# A nanobody against the GH84 domain of O-GlcNAcase BT_4395

The surface this nanobody covered was made up of the end of a helix, the loop running out of it, and several neighbouring loops. It belonged to the GH84 domain of O-GlcNAcase BT_4395 from Bacteroides thetaiotaomicron. Every structure and effect described here came from computational prediction, not measurement.

Target sequence: RYRGVVEGFYGTPWSHQARLSQLKFYGKNKMNTYIYGPKDDPYHSAPNWRLPYPDKEAAQLQELVAVANENEVDFVWAIHPGQDIKWNKEDRDLLLAKFEKMYQLGVRSFAVFFDDISGEGTNPQKQAELLNYIDEKFAQVKPDINQLVMCPTEYNKSWSNPNGNYLTTLGDKLNPSIQIMWTGDRVISDITRDGISWINERIKRPAYIWWNFPVSDYVRDHLLLGPVYGNDTTIAKEMSGFVTNPMEHAESSKIAIYSVASYAWNPA

Starting nanobody: QLQLVESGGGLVQAGGSLRLSCTASGSTVKMGWFRQGPGKEREFVAVIIIFIDITYYVDSVKGRFTISRDNAKNTLYLQMNSLKSEDTAVYYCAAKRRRFSPEVYWGKGTRVTVSS

Here is the predicted structure of the unmutated complex.
Amino acid sequence: RYRGVVEGFYGTPWSHQARLSQLKFYGKNKMNTYIYGPKDDPYHSAPNWRLPYPDKEAAQLQELVAVANENEVDFVWAIHPGQDIKWNKEDRDLLLAKFEKMYQLGVRSFAVFFDDISGEGTNPQKQAELLNYIDEKFAQVKPDINQLVMCPTEYNKSWSNPNGNYLTTLGDKLNPSIQIMWTGDRVISDITRDGISWINERIKRPAYIWWNFPVSDYVRDHLLLGPVYGNDTTIAKEMSGFVTNPMEHAESSKIAIYSVASYAWNPA
Amino acid sequence: QLQLVESGGGLVQAGGSLRLSCTASGSTVKMGWFRQGPGKEREFVAVIIIFIDITYYVDSVKGRFTISRDNAKNTLYLQMNSLKSEDTAVYYCAAKRRRFSPEVYWGKGTRVTVSS
Repeated sequence: RYRGVVEGFYGTPWSHQARLSQLKFYGKNKMNTYIYGPKDDPYHSAPNWRLPYPDKEAAQLQELVAVANENEVDFVWAIHPGQDIKWNKEDRDLLLAKFEKMYQLGVRSFAVFFDDISGEGTNPQKQAELLNYIDEKFAQVKPDINQLVMCPTEYNKSWSNPNGNYLTTLGDKLNPSIQIMWTGDRVISDITRDGISWINERIKRPAYIWWNFPVSDYVRDHLLLGPVYGNDTTIAKEMSGFVTNPMEHAESSKIAIYSVASYAWNPA
Repeated sequence: QLQLVESGGGLVQAGGSLRLSCTASGSTVKMGWFRQGPGKEREFVAVIIIFIDITYYVDSVKGRFTISRDNAKNTLYLQMNSLKSEDTAVYYCAAKRRRFSPEVYWGKGTRVTVSS
């Protein structure tokens, strides 16, 4: 099962040195996934998701991927195109060209995020068509690609349409090999059996959990992951993965990340 | 160390059929076929993702080739029907052993020649 961290927060992205430190820390702590998706990286989000990274940033990413591999961490590079993507051949080809550039840097797992957008990019049929195209023309034709993940626009129950047109369209149309991320009943939420059953029924696959830290976080109920999870291995089997989205300061985050990993993967 | 052994290649006339086999020495999570034609780069043909039982094909072989697996024998098959001269290539078996590892194992290949 996938378990680890997503760098998916707003604000100053982690520094190169902080990321190197994080990847080594994950390896020592049996985490196997890191998803690179900082909201304020201009080459991750609109409009510059279409452009290759400049040489310095590309070299840094190449080094991060190498260090991830040395520590048995699957480095997932995410693109966030939904705010300005046009549903045409040109943008589709630019996105694939960007993924090919990242593949050339050593990346072997990829994600497409459609969270926190508005407008035409929110269309679930178009999102599924794009993801299936990437799956069939890129991810499945390269034998060493590990993951293809998407983050939906409706990524929690409180923000979803109860009729389920968005989520059920994804469940019906997305190739089963593609993972679908989910934050739970709210943006910041405990993960429950009823909540997992609700989403898995609609997306027709085990949800890939994106858990937002620092939810009130250390004061309230993040320790309750243990009770929801801890004695019930069947909830863990109902997920395809679990990644936590920590805060801005990488070294302070290590204690919290370690605590979540200990609760999430050691239920006994 | 995973070992992959292909068989079933040979000479066949256009319109004919062949069945390729690839036996793996251990368990796998994903297996596929690639081919390299004369003077060309190796290209994707078909894959089976074993843990979800899903298959994909390159467009040029859809409807003519069928990938399948015998789990009891750890053996991958490629049934190739309505063969064309363009299908002439060395066919390679590829496999992943672990879902979370980038490591890919390759067979030595089996030659398919389609005569016109």

Numbering is sequential along each chain and follows no antibody scheme. Each design was made from the best one so far, the incumbent, and compared with it.

## The helix end and the loop beyond it

The first design, K30A, weakened predicted affinity for the target. The binder's K30 had hydrogen-bonded to target Q140 at the end of the helix, and with alanine there the nanobody could not be placed reliably. A methyl group has neither lysine's reach nor its donor group, which probably accounted for the loss.

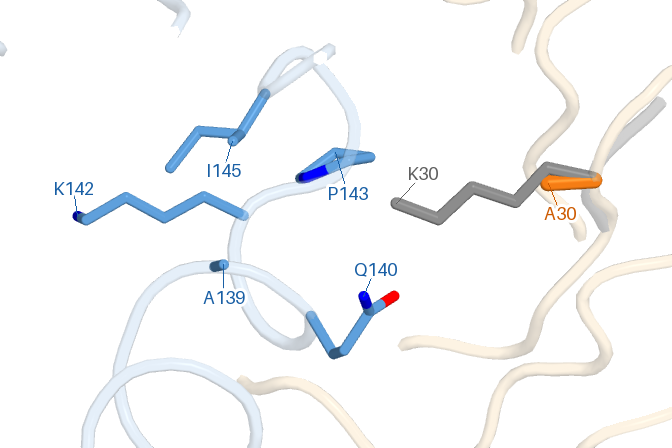
K30A overlaid on the earlier pose, with the old side chain in gray, the new one in orange, and target A139, Q140, K142, P143 and I145 in blue. In every panel, a dashed line is a polar contact in that particular model; the text counts only contacts that most of the models share.

In the K96W variant, the modelled interaction with the target was weakened. Binder K96, near the base of CDR3, had donated a hydrogen bond to target N146 in the loop after the helix. Tryptophan gave no dependable binding mode, perhaps because a rigid indole could not meet that amide as a flexible lysine had.

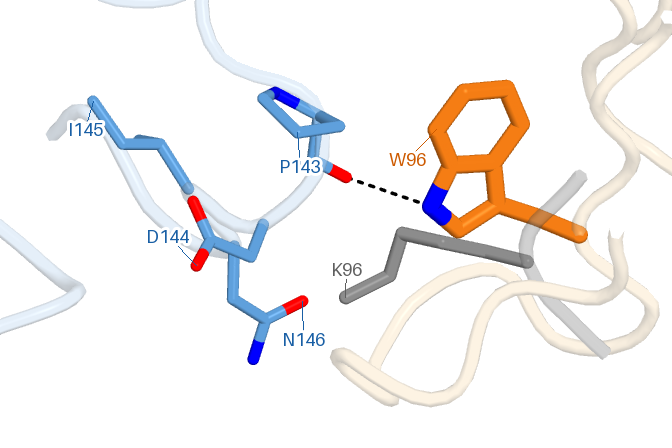
K96W beside target P143, D144, I145 and N146.

## From the helix to the P176 loop

For binding to the target, Y56T was predicted to be detrimental. The binder's tyrosine had spanned helix and loop, hydrogen-bonding to target D135 and S177 while lying against E136, Q140 and N175. With threonine the docking became uncertain. It kept a hydroxyl, but presumably on too short a side chain to bridge that gap.

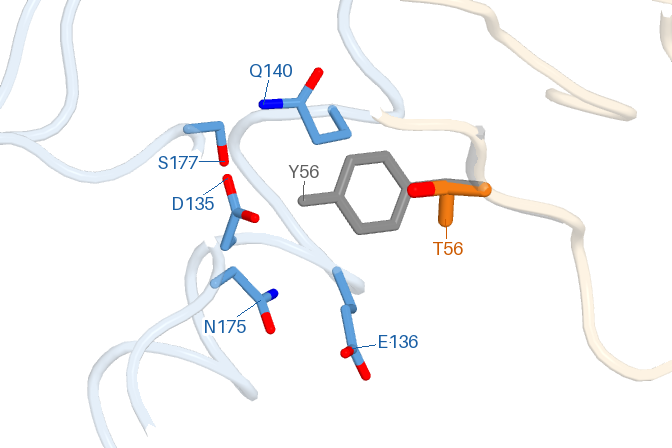
Y56T overlaid on the earlier pose, with target D135, E136, Q140, N175 and S177.

Per the model, binding after I54G moved downward relative to the incumbent. Binder I54 had rested on the ring of target P176, and the glycine variant found no convincing pose. Glycine removes the nonpolar contact and loosens the backbone, and either could have mattered.

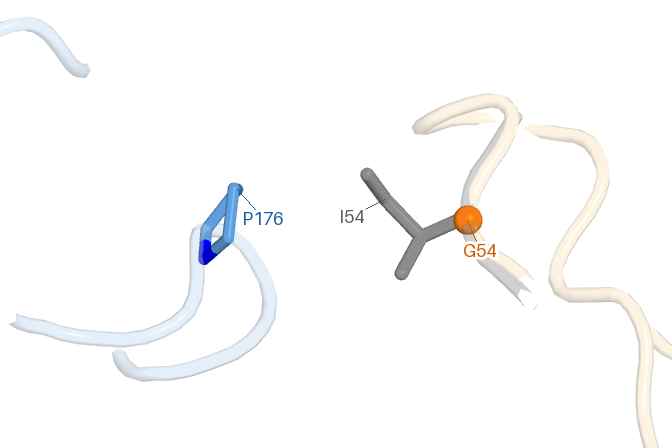
I54G overlaid on the earlier pose, next to target P176.

I54V greatly improved predicted affinity and became the incumbent. Valine sat against target P176 just as isoleucine had, and the new contacts appeared elsewhere: binder Y56 packed against target S177, binder F100 against target N32, and binder P102 against target R108. My reading is that shedding one carbon while keeping a branched, nonpolar side chain let the whole binding face settle more closely.

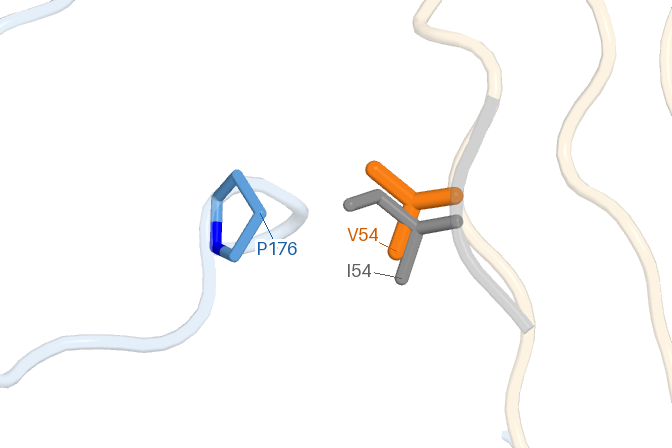
I54V next to target P176.

## Around Q140 and P143

In the K30L variant, built on I54V, the computed interaction was much weaker. The hydrogen bond from binder K30 to target Q140 was no longer possible, and no trustworthy complex emerged. Since leucine offered more bulk than alanine and still lost, the position seemed to need lysine's length or its charged tip.

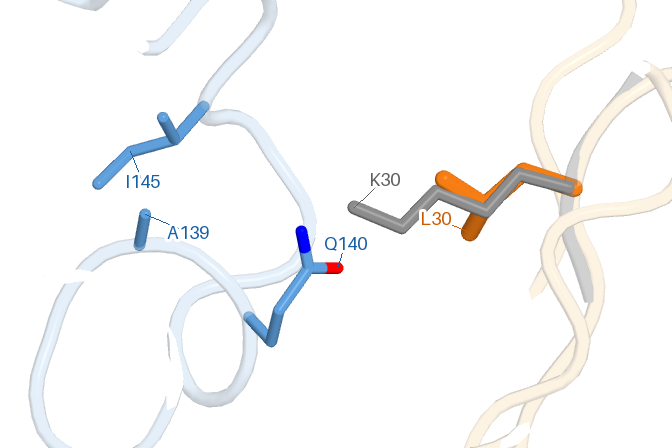
K30L overlaid on the earlier pose, with target A139, Q140 and I145.

For predicted binding, V104N was strongly detrimental. Binder V104 in CDR3 had lain against target P143 and D144, whereas the asparagine variant had no well-defined placement. Binder F34 and W106 also touched that proline in the incumbent, so the mutation probably pushed an amide into a nonpolar cluster where it would be costly to bury.

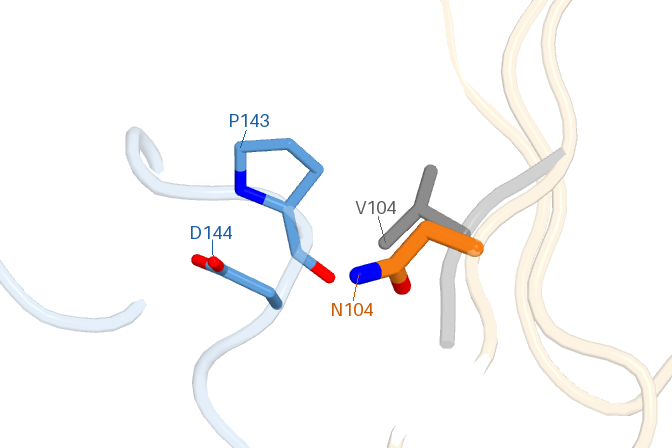
V104N overlaid on the earlier pose, with target P143 and D144.

## The loops carrying S177 and N146

After I52L, modelled binding moved neither up nor down to any real extent, and the incumbent stayed. At this CDR2 position, leucine leaned on target S177 as isoleucine had. The site appeared indifferent to where a hydrophobic side chain of this size branched.

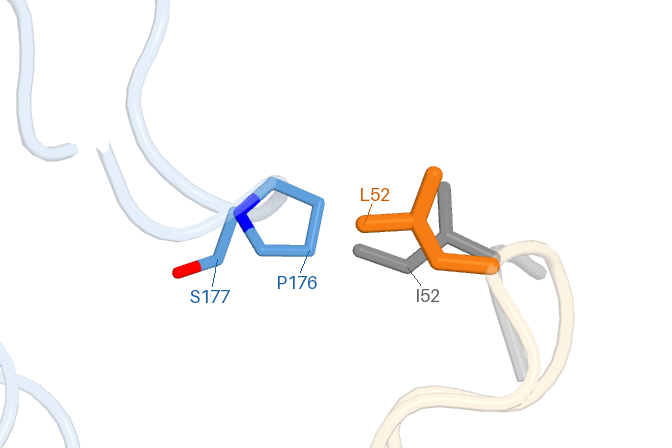
I52L beside target P176 and S177.

S101N left predicted affinity about as it was and was not kept. The binder's serine had only grazed target N146, and asparagine did the same. That was consistent with a peripheral CDR3 position where one small polar residue could stand in for another.

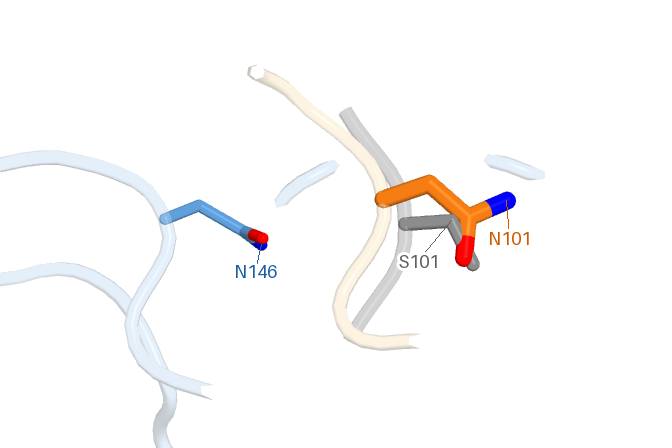
S101N beside target N146.

In the I49Y variant, the predicted interaction was weakened. Binder I49 had only brushed target Q140 and S177, while tyrosine pressed against S177. Binder K30 traded its hydrogen bond to target Q140 for one to the backbone of target I145. Binder Y56 gained a bond to the backbone of target S177 but lost its bond to D135 and its packing on E136, and binder R99 picked up target Y2. The larger ring apparently drew its neighbours off the helix, and the new loop contacts did not compensate.

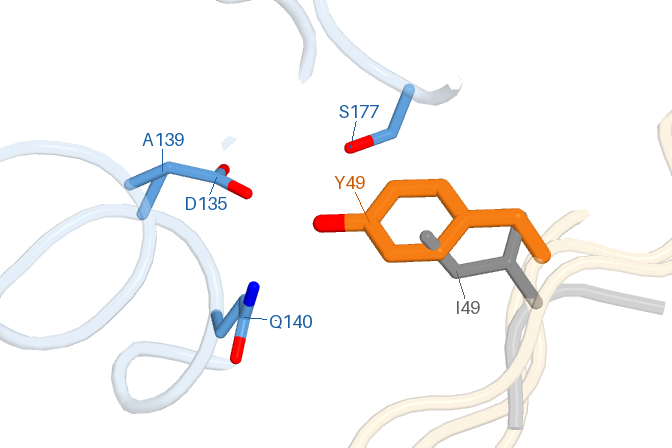
I49Y with target D135, A139, Q140 and S177.

For binding to the target, V54L was computed to be highly detrimental. The binder's valine had fitted against target P176, but leucine left the complex unresolved. With glycine, isoleucine and leucine all ranking below valine, this looked like a tight spot that needed a side chain but had little room for an extra carbon.

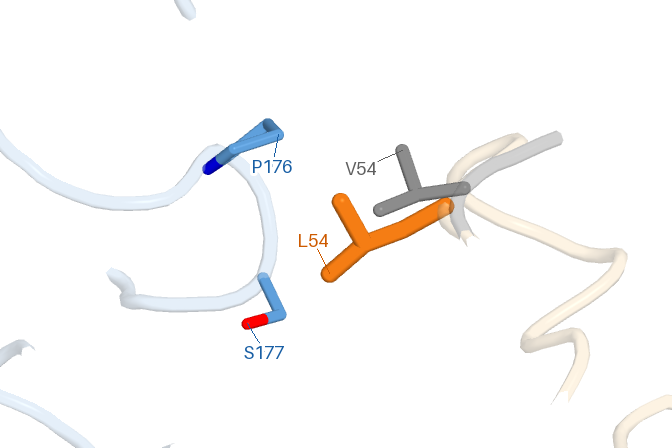
V54L overlaid on the earlier pose, with target P176 and S177.

Per the model, binding after K96W, this time on the I54V background, moved sharply downward. The incumbent's hydrogen bond from K96 to target N146 again gave way to an uncertain pose. Valine at binder position 54 evidently had not made tryptophan any more acceptable here.

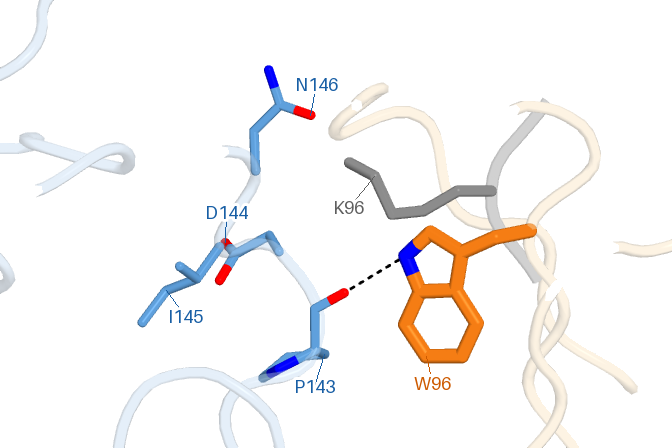
K96W with target P143, D144, I145 and N146.

I52A greatly weakened predicted affinity. Binder I52 had been in contact with target S177, and trimming it to a methyl group left no credible docking. Set beside the neutral leucine swap, this suggested that nonpolar volume mattered more at this position than exact shape.

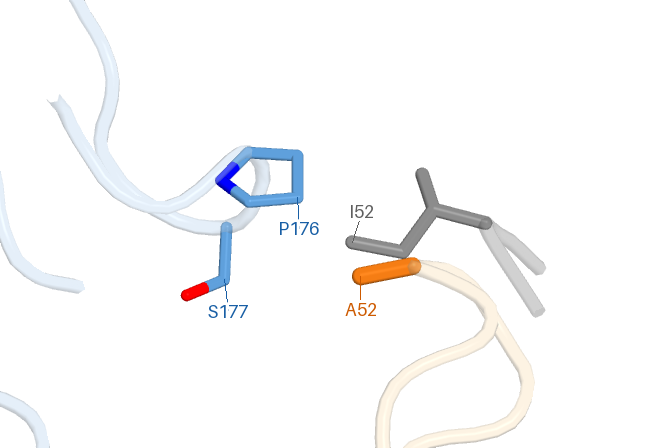
I52A beside target P176 and S177.

In the I52N variant, the modelled interaction was weakened. Where isoleucine had packed against target S177, asparagine made only glancing contact with P176. Binder Y56 shifted its packing from target S177 to D135, and binder R99 met target Y2. Asparagine may have filled enough space to hold the pose, unlike alanine, while being too polar to replace isoleucine.

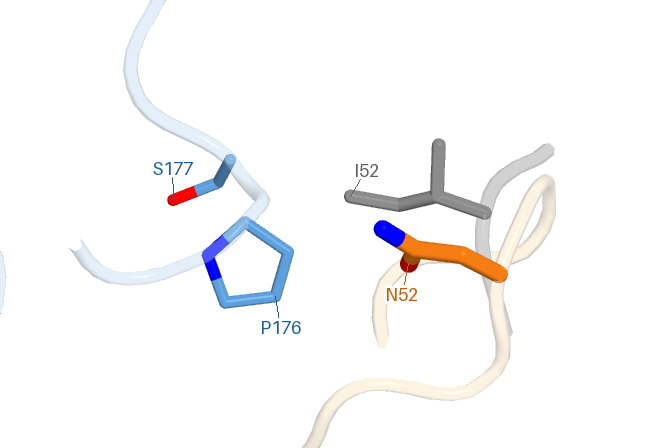
I52N beside target P176 and S177.

## The CDR2 rim

For predicted binding, F51D was beneficial, and F51D+I54V became the incumbent. Neither phenylalanine nor aspartate at binder position 51 kept any consistent contact with the target. Nearby, binder I52 gained packing on target P176, and binder Y56 moved its packing from target S177 to D135. An indirect effect on the shape of CDR2 was possible, but the contacts did not really explain the gain.

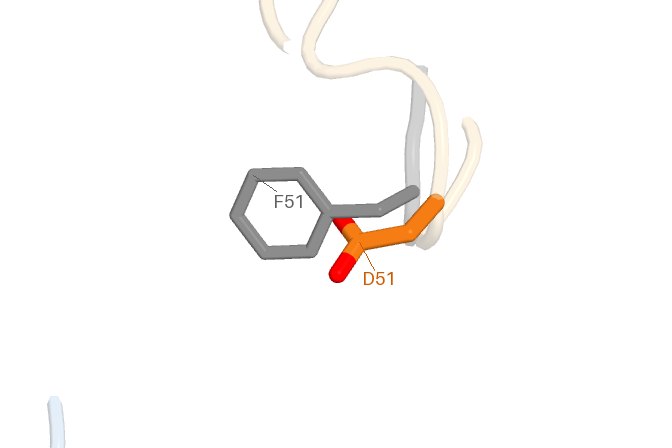
F51D on the binder, with no target residue near enough to be drawn.

## Polar contacts at N146 and D135

After K96D, computed binding moved far downward relative to the new incumbent. Binder K96 had bonded to target N146, whereas the aspartate hydrogen-bonded to and packed against target W159, with the nanobody in a different pose. A short acceptor could hardly take over from a long donor, and the W159 contact most likely reflected the loss of the original binding mode.

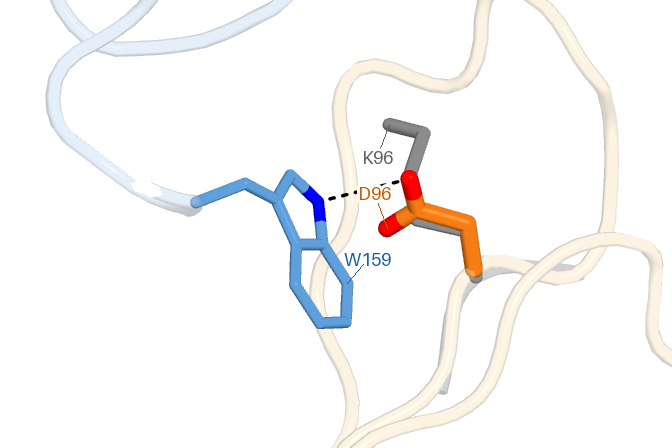
K96D with target W159, the old binder overlaid on the new pose.

Y56D severely weakened predicted affinity. The binder's tyrosine had hydrogen-bonded to target D135 and S177 and rested against D135, E136 and Q140, and without it no reliable pose was found. As with threonine, losing the ring and its reach was the likely cause, perhaps made worse by a negative charge facing the target's acidic D135 and E136.

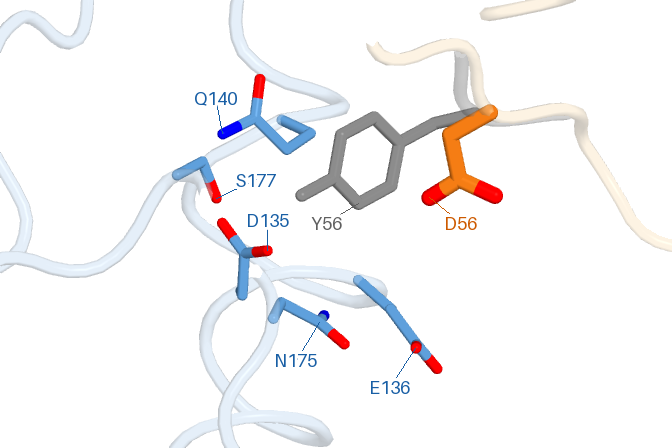
Y56D overlaid on the earlier pose, with target D135, E136, Q140, N175 and S177.

## The interface as a whole

The best design was F51D+I54V. It ranked far above the start in predicted binding, and its interface was modelled with confidence.

Its sequence: QLQLVESGGGLVQAGGSLRLSCTASGSTVKMGWFRQGPGKEREFVAVIIIDIDVTYYVDSVKGRFTISRDNAKNTLYLQMNSLKSEDTAVYYCAAKRRRFSPEVYWGKGTRVTVSS

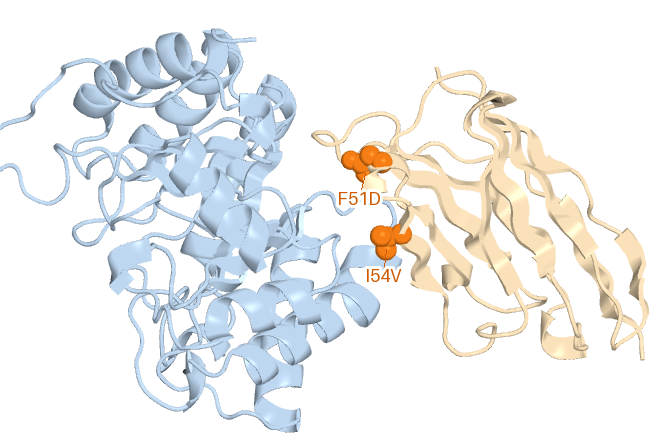
The whole complex, with the target in pale blue, the binder in pale orange, and the F51D and I54V side chains as orange spheres.

The predictions favored long polar side chains on the binder to reach the helix and its neighbouring loops: K30 for target Q140, K96 for target N146, and Y56 to bridge target D135 and S177. Against the target's prolines they favored well-sized aliphatic residues, with valine at 54 and isoleucine or leucine at 52 for the P176 loop, and valine at 104 for P143. At the rim, aspartate was preferred to phenylalanine at binder position 51, while 101 accepted serine or asparagine.

The rest of the modelled interface was never mutated, so its preferences remained untested. Binder F34 and W106 lay on target P143, binder F44 on target V141, binder F100 on target R1, Y2 and N32, and binder P102 on target R108. Binder D59 formed a salt bridge with target K137.

On the binder, the predictions argued against making either interface lysine nonpolar, reversing the charge at 96, or replacing Y56 with a short residue. They also disfavored asparagine at 52 or 104, very small residues at 52 or 54, tyrosine at 49, and side chains even one carbon larger than valine at 54.